Designing a small binder for HtpX

The target is the heat-shock protein HtpX from Corynebacterium yudongzhengii, or possibly one domain of it.

Target sequence: MRDEERSNRRRKILFVCEHNTGRSQIASVIARHHAEDRALIRSVGPDPQPIGNAEIVNQLNERGYDTSLVYPKELTSRTIYESDYVVLIGGDELDGFRDNAAEEWHIDDPETMDADGVSKVIDDIDARVRNLLEQEGVLD

Starting binder, 67 residues: MTPKEQTEKALKKAESIDPKNPQEELVNEYYGLYKYYAKKNPKDPEVVKLLKKLKDRIDEIRKKASQ

The predicted pose of the binder on its target:
Amino acid sequence: MRDEERSNRRRKILFVCEHNTGRSQIASVIARHHAEDRALIRSVGPDPQPIGNAEIVNQLNERGYDTSLVYPKELTSRTIYESDYVVLIGGDELDGFRDNAAEEWHIDDPETMDADGVSKVIDDIDARVRNLLEQEGVLD
Amino acid sequence: MTPKEQTEKALKKAESIDPKNPQEELVNEYYGLYKYYAKKNPKDPEVVKLLKKLKDRIDEIRKKASQ
């Protein structure tokens, strides 16, 4: 089946951060919650690492998000190629992927932050995710 | 979250997937989680049992989706 004949398929949105431990996982968890089955949400990183800051997952759980898919996932060329919308979250460490990105978000890594810092990062990402999903017609 | 807690959450979500509309990308994400923990060669018998249940559920969903 040709891509034009699949124009009504769900959007595939990909969130990328360096380690896939915080920013891109937060984004994907929040985006999956708000988009439900209207979009396909994934997160990856070029250097995937397990989450070391327990505050990140704890706060997502406390807010009622589904963290069942929070595990490190490696970025591949196929992952990017298959995505309709790619968001880079971070800074210069992701420069090699800029040509494939629809958006770039400059957000500090929450891995070393305290509870208040993590909370502010989650709030910032939530606002950006909700704006993106509304722009893409999948928020409601 | 411990490997046991993560695997329990994943299994519950995989059990709730409708085999008539499984969303292949979502099923692949749970299979990726299975592989991530399985390659760590866990020693806790409860984790091993949960991982087997998760794999079996994914296989069941994939088999039904191919029918």

The site centers on a target loop from Asp66 to Pro72. The binder's first helix offers it polar side chains (Gln6, Lys9, Lys13), while the second lays Glu29, Tyr30, Leu33 and Tyr36 along it. All structures and outcomes here are predicted by computation, and none has been checked by experiment. Each step makes substitutions in the binder, starting from the best design so far, and is judged against that design.

If we swap alanine 10 to valine, lysine 13 to alanine and leucine 33 to isoleucine, does the binder hold on differently? Ala10 grazes target Ser68, Lys13 forms a salt bridge with target Asp66, and Leu33 rests on target Tyr71.

Prediction: Yes, it loses hold. Val10 and Ile33 both meet the loop, but the salt bridge disappears, as do the hydrogen bonds from binder Lys9. These losses may outweigh the added packing.

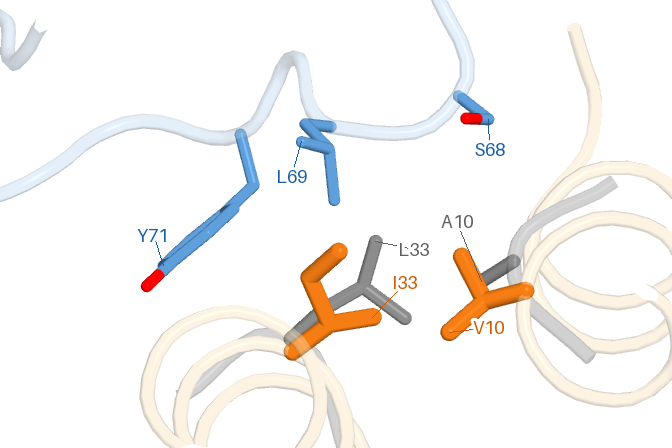
Leucine 33 to isoleucine and alanine 10 to valine near Ser68, Leu69 and Tyr71, with old side chains gray, new ones orange and target residues blue. Each close-up shows one of several predicted models, with close polar atoms joined by dashes; the text goes by what most predictions agree on, which may be fewer bonds.

What affinity change is expected from glutamine 6 to isoleucine, lysine 9 to isoleucine and leucine 33 to tyrosine? Gln6 hydrogen-bonds to the target loop's backbone and Lys9 to target Asn61 and Thr67, while Leu33 meets target Tyr71.

Prediction: A large decrease. No reliable binding arrangement emerges. Isoleucine cannot replace side-chain hydrogen bonds, but no single substitution can be blamed.

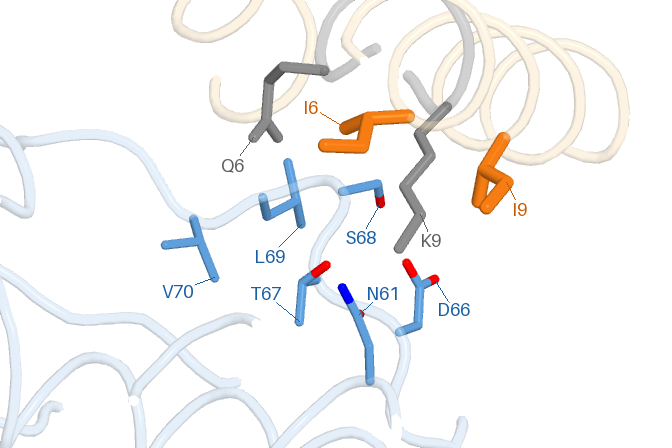
Lysine 9 and glutamine 6, each to isoleucine, near target Asn61, Thr67 and Ser68.

Is the binder weaker with methionine 1 to glutamine, glutamine 23 to arginine, glutamate 25 to aspartate and leucine 26 to isoleucine? Glu25 pairs with target Lys12 and touches target Leu40; the others make only glancing contacts.

Prediction: Stronger, in fact, and all four are kept. Gln1 hydrogen-bonds to the target backbone at Thr67, and Arg23, in a binder loop, does so at Glu36 and Ala39. Asp25 loses the salt bridge and Ile26 remains peripheral. The new backbone bonds may explain the gain.

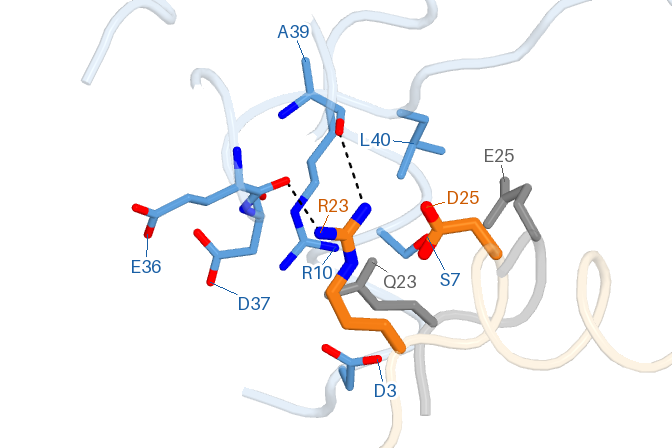
Glutamine 23 to arginine and glutamate 25 to aspartate near target Glu36, Asp37 and Leu40.

What follows from lysine 13 to asparagine, glycine 32 to leucine and tyrosine 36 to leucine? Lys13 leans on target Asp66, Gly32 skims target Tyr71, and Tyr36 covers target Tyr71 and Pro72.

Prediction: Decline, and a steep one. The binder's placement becomes uncertain. Crowding at position 32 or loss of the aromatic ring could be responsible.

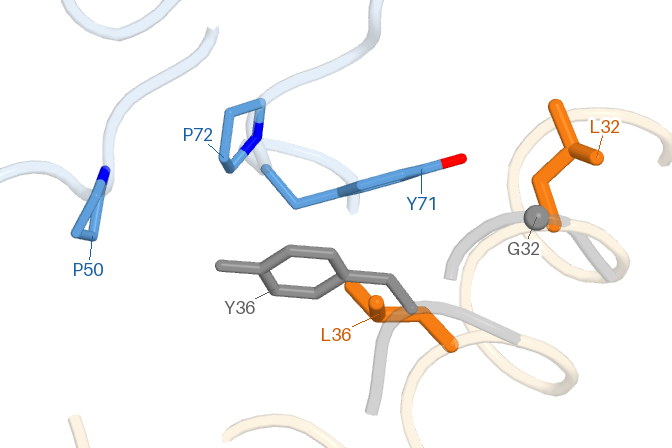
Tyrosine 36 and glycine 32, each to leucine, near target Tyr71 and Pro72.

Do glutamine 1 to serine, glutamine 6 to lysine and leucine 33 to asparagine reduce the hold? Both glutamines bond to the target loop's backbone, and Leu33 lies against target Tyr71.

Prediction: Yes, greatly. No dependable complex forms in the model. Polar asparagine may suit the ring poorly, and the glutamines' bonds may be missed.

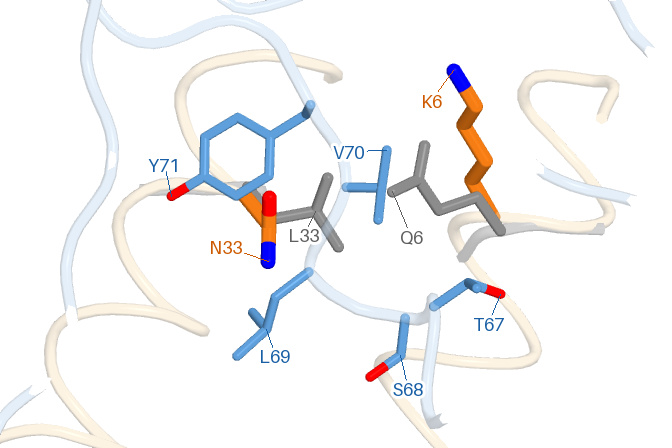
Glutamine 6 to lysine and leucine 33 to asparagine, overlaid on the earlier pose, near target Ser68 and Tyr71.

Is glutamate 29 to arginine a gain-of-affinity substitution? Glu29 touches target Leu69 and shares a backbone hydrogen bond with target Tyr71.

Prediction: No, affinity falls sharply. Arginine keeps those contacts but brings positive charge near target Arg32 and Arg42, and two hydrogen bonds elsewhere vanish. Repulsion is the likely cause.

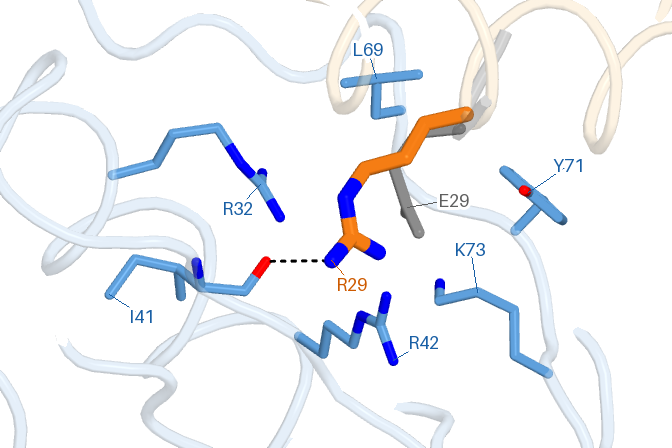
Glutamate 29 to arginine near target Arg32, Arg42 and Leu69.

Does the hold change with glutamine 1 to tyrosine, proline 22 to glutamate, glutamate 29 to tryptophan and leucine 33 to methionine? Pro22 brushes target Asp3, and the others meet target Val57, Leu69 and Tyr71, respectively.

Prediction: Yes, much of it is lost. The binder sits differently, with Trp29 against target Leu75 and Ile80, and Met33 against target Pro46 and Phe97. The original fit may not accommodate these side chains.

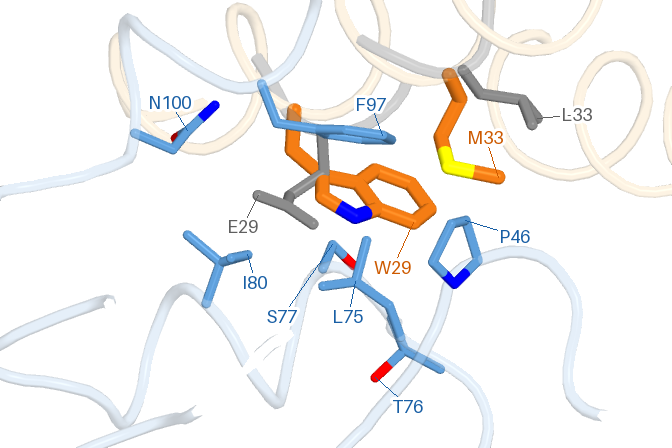
Glutamate 29 to tryptophan and leucine 33 to methionine near target Pro46, Leu75 and Phe97, with the old binder laid onto the new pose.

What should we expect of glutamine 1 to tyrosine, alanine 10 to arginine, arginine 23 to asparagine and isoleucine 26 to tyrosine? Gln1 and Arg23 bond to target backbone, while Ala10 and Ile26 lightly touch target Ser68 and Leu69.

Prediction: A large drop in affinity. The binder cannot be placed reliably, so crowding by three larger side chains is only a guess.

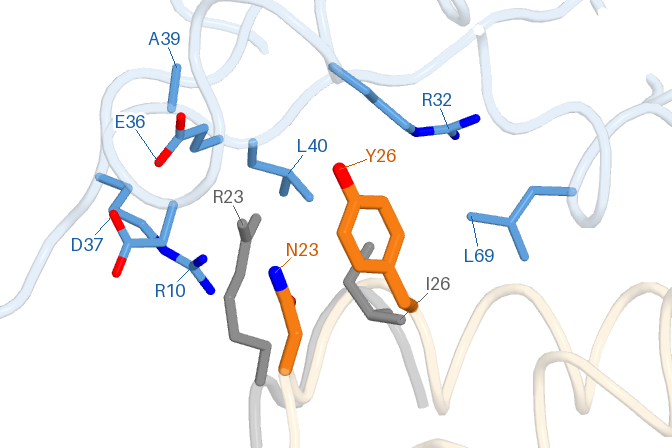
Arginine 23 to asparagine and isoleucine 26 to tyrosine near target Arg32, Asp37 and Leu69.

Might tyrosine 30 to isoleucine make a weaker binder? Tyr30 hydrogen-bonds to target Ser68 and rests on target Leu69.

Prediction: Not weaker, just about equivalent, and tyrosine stays. Isoleucine gives up the bond but still meets Leu69, suggesting that nonpolar contact matters more here than the hydroxyl.

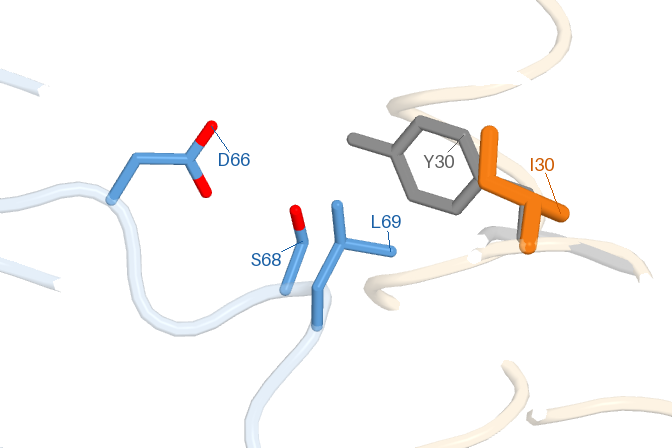
Tyrosine 30 to isoleucine near target Ser68 and Leu69.

Which word describes binding after lysine 9 to leucine, arginine 23 to leucine and glutamate 29 to tryptophan? Lys9 bonds to target Thr67, Arg23 to target Glu36 and Ala39, and Glu29 touches target Leu69.

Prediction: Decline, a large one. No trustworthy arrangement appears. Tryptophan at 29 again accompanies a loss, though its own effect is not isolated.

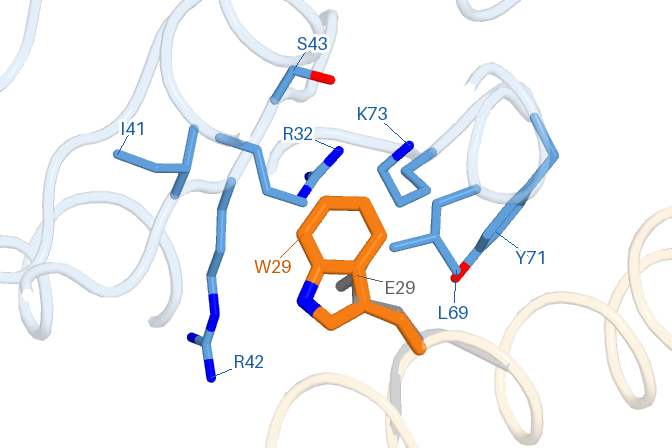
Glutamate 29 to tryptophan near target Arg32, Arg42 and Leu69.

Is the hold reduced by lysine 9 to glutamine, alanine 10 to arginine and arginine 23 to lysine? The old residues lie at target Thr67, Ser68 and Asp37, respectively.

Prediction: Yes, severely. The complex is too uncertain to read. Arginine at 10 recurs in a large loss, so space there may be limited.

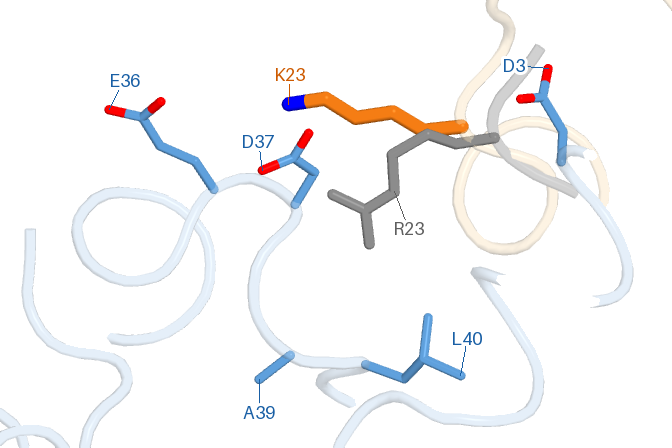
Arginine 23 to lysine near target Glu36, Asp37 and Ala39.

Does arginine 23 to tyrosine gain affinity? Arg23 bonds to the target backbone at Glu36 and Ala39, but sits near positively charged target Arg10.

Prediction: No, affinity is about unchanged, and arginine stays. Tyrosine settles against target Arg10 and Leu40. Packing and relief from repulsion plausibly offset the lost bonds.

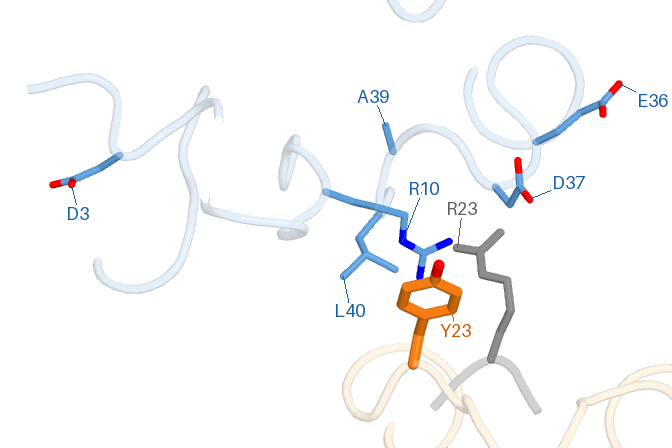
Arginine 23 to tyrosine near target Arg10 and Leu40.

If we make arginine 23 to lysine, glutamate 24 to threonine and tyrosine 36 to valine, does the grip differ? Arg23 touches target Asp37, Glu24 lies near like-charged target Glu4, and Tyr36 covers target Tyr71 and Pro72.

Prediction: Yes, it is far looser. The binder finds no convincing position. Valine may be too small to replace the ring, though the other substitutions could contribute.

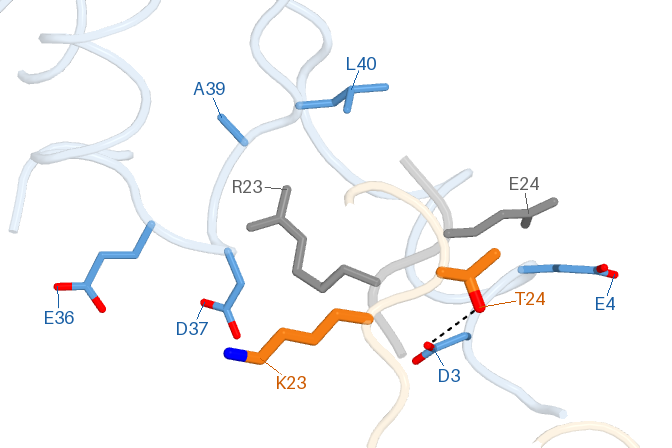
Arginine 23 to lysine and glutamate 24 to threonine near target Glu4 and Asp37.

How should affinity respond to glutamine 6 to valine, proline 22 to glutamate and isoleucine 26 to glutamine? Gln6 bonds to the target backbone at Ser68 and Val70; the other two hardly reach the target.

Prediction: It decreases. Val6 only grazes target Val70, and Glu22 and Gln26 make no lasting contact. Losing glutamine's hydrogen bonds is a plausible cause.

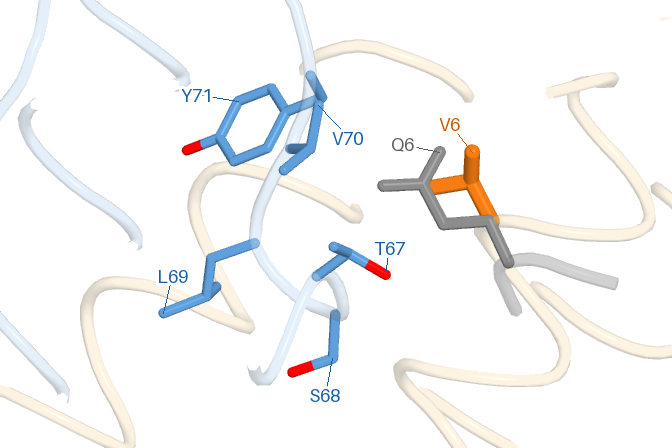
Glutamine 6 to valine near target Ser68 and Val70.

Would glutamine 1 to serine, lysine 9 to asparagine and glycine 32 to valine weaken the binder? Gln1 and Lys9 bond to target Thr67, and Gly32 skims target Tyr71.

Prediction: Yes, it is much weaker. Its placement is unresolved. The shorter polar side chains may not reach their partner, and valine may crowd the ring.

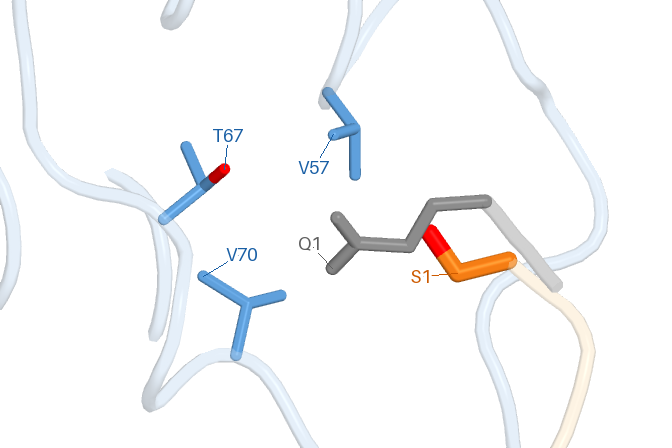
Glutamine 1 to serine near target Val57 and Thr67.

What does lysine 9 to leucine do alone? Lys9 hydrogen-bonds to target Thr67.

Prediction: Improvement. Leu9 is carried forward. It nestles against target Ser68, as binder Lys13 and Tyr30 now do too, and this closer packing seems worth more than the bond. The earlier loss involving Leu9 therefore probably arose from its companions.

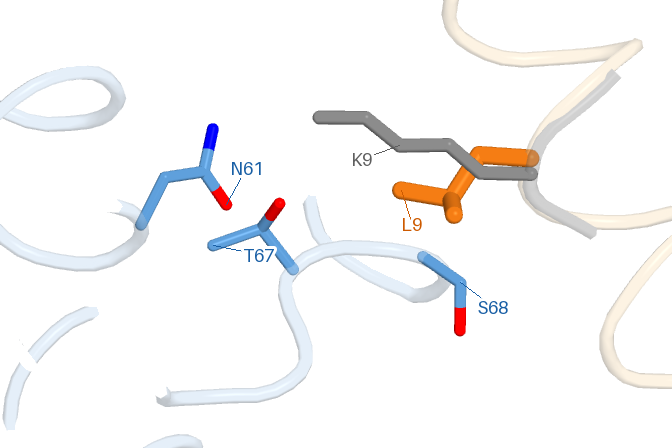
Lysine 9 to leucine near target Asn61, Thr67 and Ser68.

Do threonine 7 to valine, glutamate 15 to leucine and glutamate 24 to lysine loosen the hold? The first two, in the first helix, have no stable target contact, while Glu24 sits near like-charged target Asp3.

Prediction: No, the hold becomes firmer, and all three are kept. Lys24 gains a backbone hydrogen bond with target Asp3, and binder Ile26 closes onto target Leu69, although two hydrogen bonds elsewhere go. The charge reversal probably helps. Val7 and Leu15 stay off the interface, so contacts cannot explain any part they play.

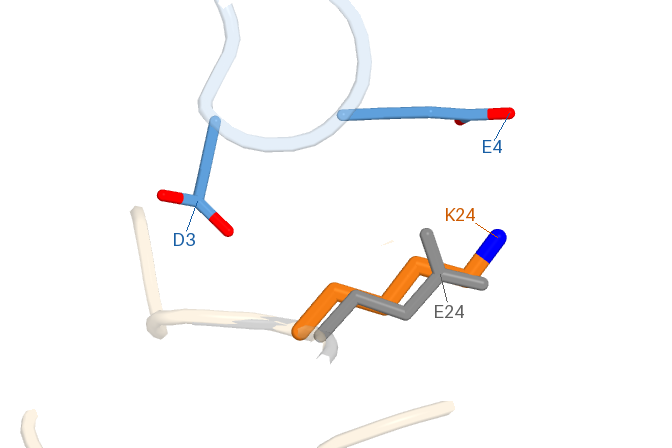
Glutamate 24 to lysine near target Asp3 and Glu4.

Is affinity gained with leucine 9 to methionine, arginine 23 to alanine, glutamate 29 to lysine and glycine 32 to arginine? The old residues lie at target Ser68, Asp37, Leu69 and Tyr71, respectively.

Prediction: No, it is greatly reduced. There is no credible complex to inspect, but Lys29 may be repelled by the target's arginines, as Arg29 seems to be.

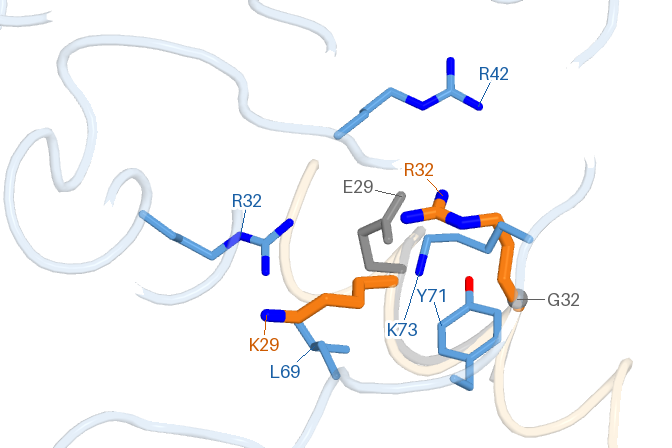
Glutamate 29 to lysine and glycine 32 to arginine, overlaid on the earlier pose, near target Arg32, Arg42 and Tyr71.

The best design overall carries Gln1, Val7, Leu9, Leu15, Arg23, Lys24, Asp25 and Ile26, and is predicted to bind far better than the start.

Final sequence: QTPKEQVELALKKALSIDPKNPRKDIVNEYYGLYKYYAKKNPKDPEVVKLLKKLKDRIDEIRKKASQ

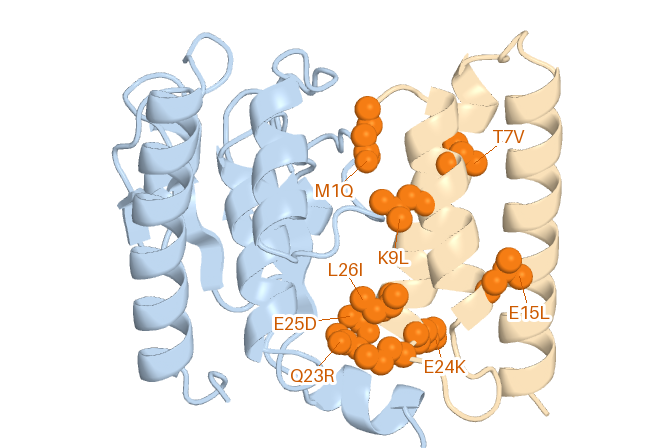
The final complex, with the target pale blue, the binder pale orange and substituted side chains as orange spheres.

What, then, does this target want? The predictions favor a binder that both hydrogen-bonds to the central loop and covers it. That means glutamine at 6 for the loop's backbone, leucine at 9 against target Ser68, and tyrosine or isoleucine at 30 against target Leu69. Binder Lys13 stays by target Asp66, and binder Leu33 and Tyr36 by target Tyr71. At the edges, glutamine suits position 1, arginine and tyrosine serve about equally at 23, and lysine at 24 complements the target's acidic first helix.

The predictions most clearly disfavor positive charge at 29, where glutamate faces target Arg32 and Arg42. They also caution against tryptophan there, against enlarging binder Ala10 or Gly32, and against shrinking binder Tyr36. Only positions 9, 23, 29 and 30 are varied alone, so the other preferences are more tentative.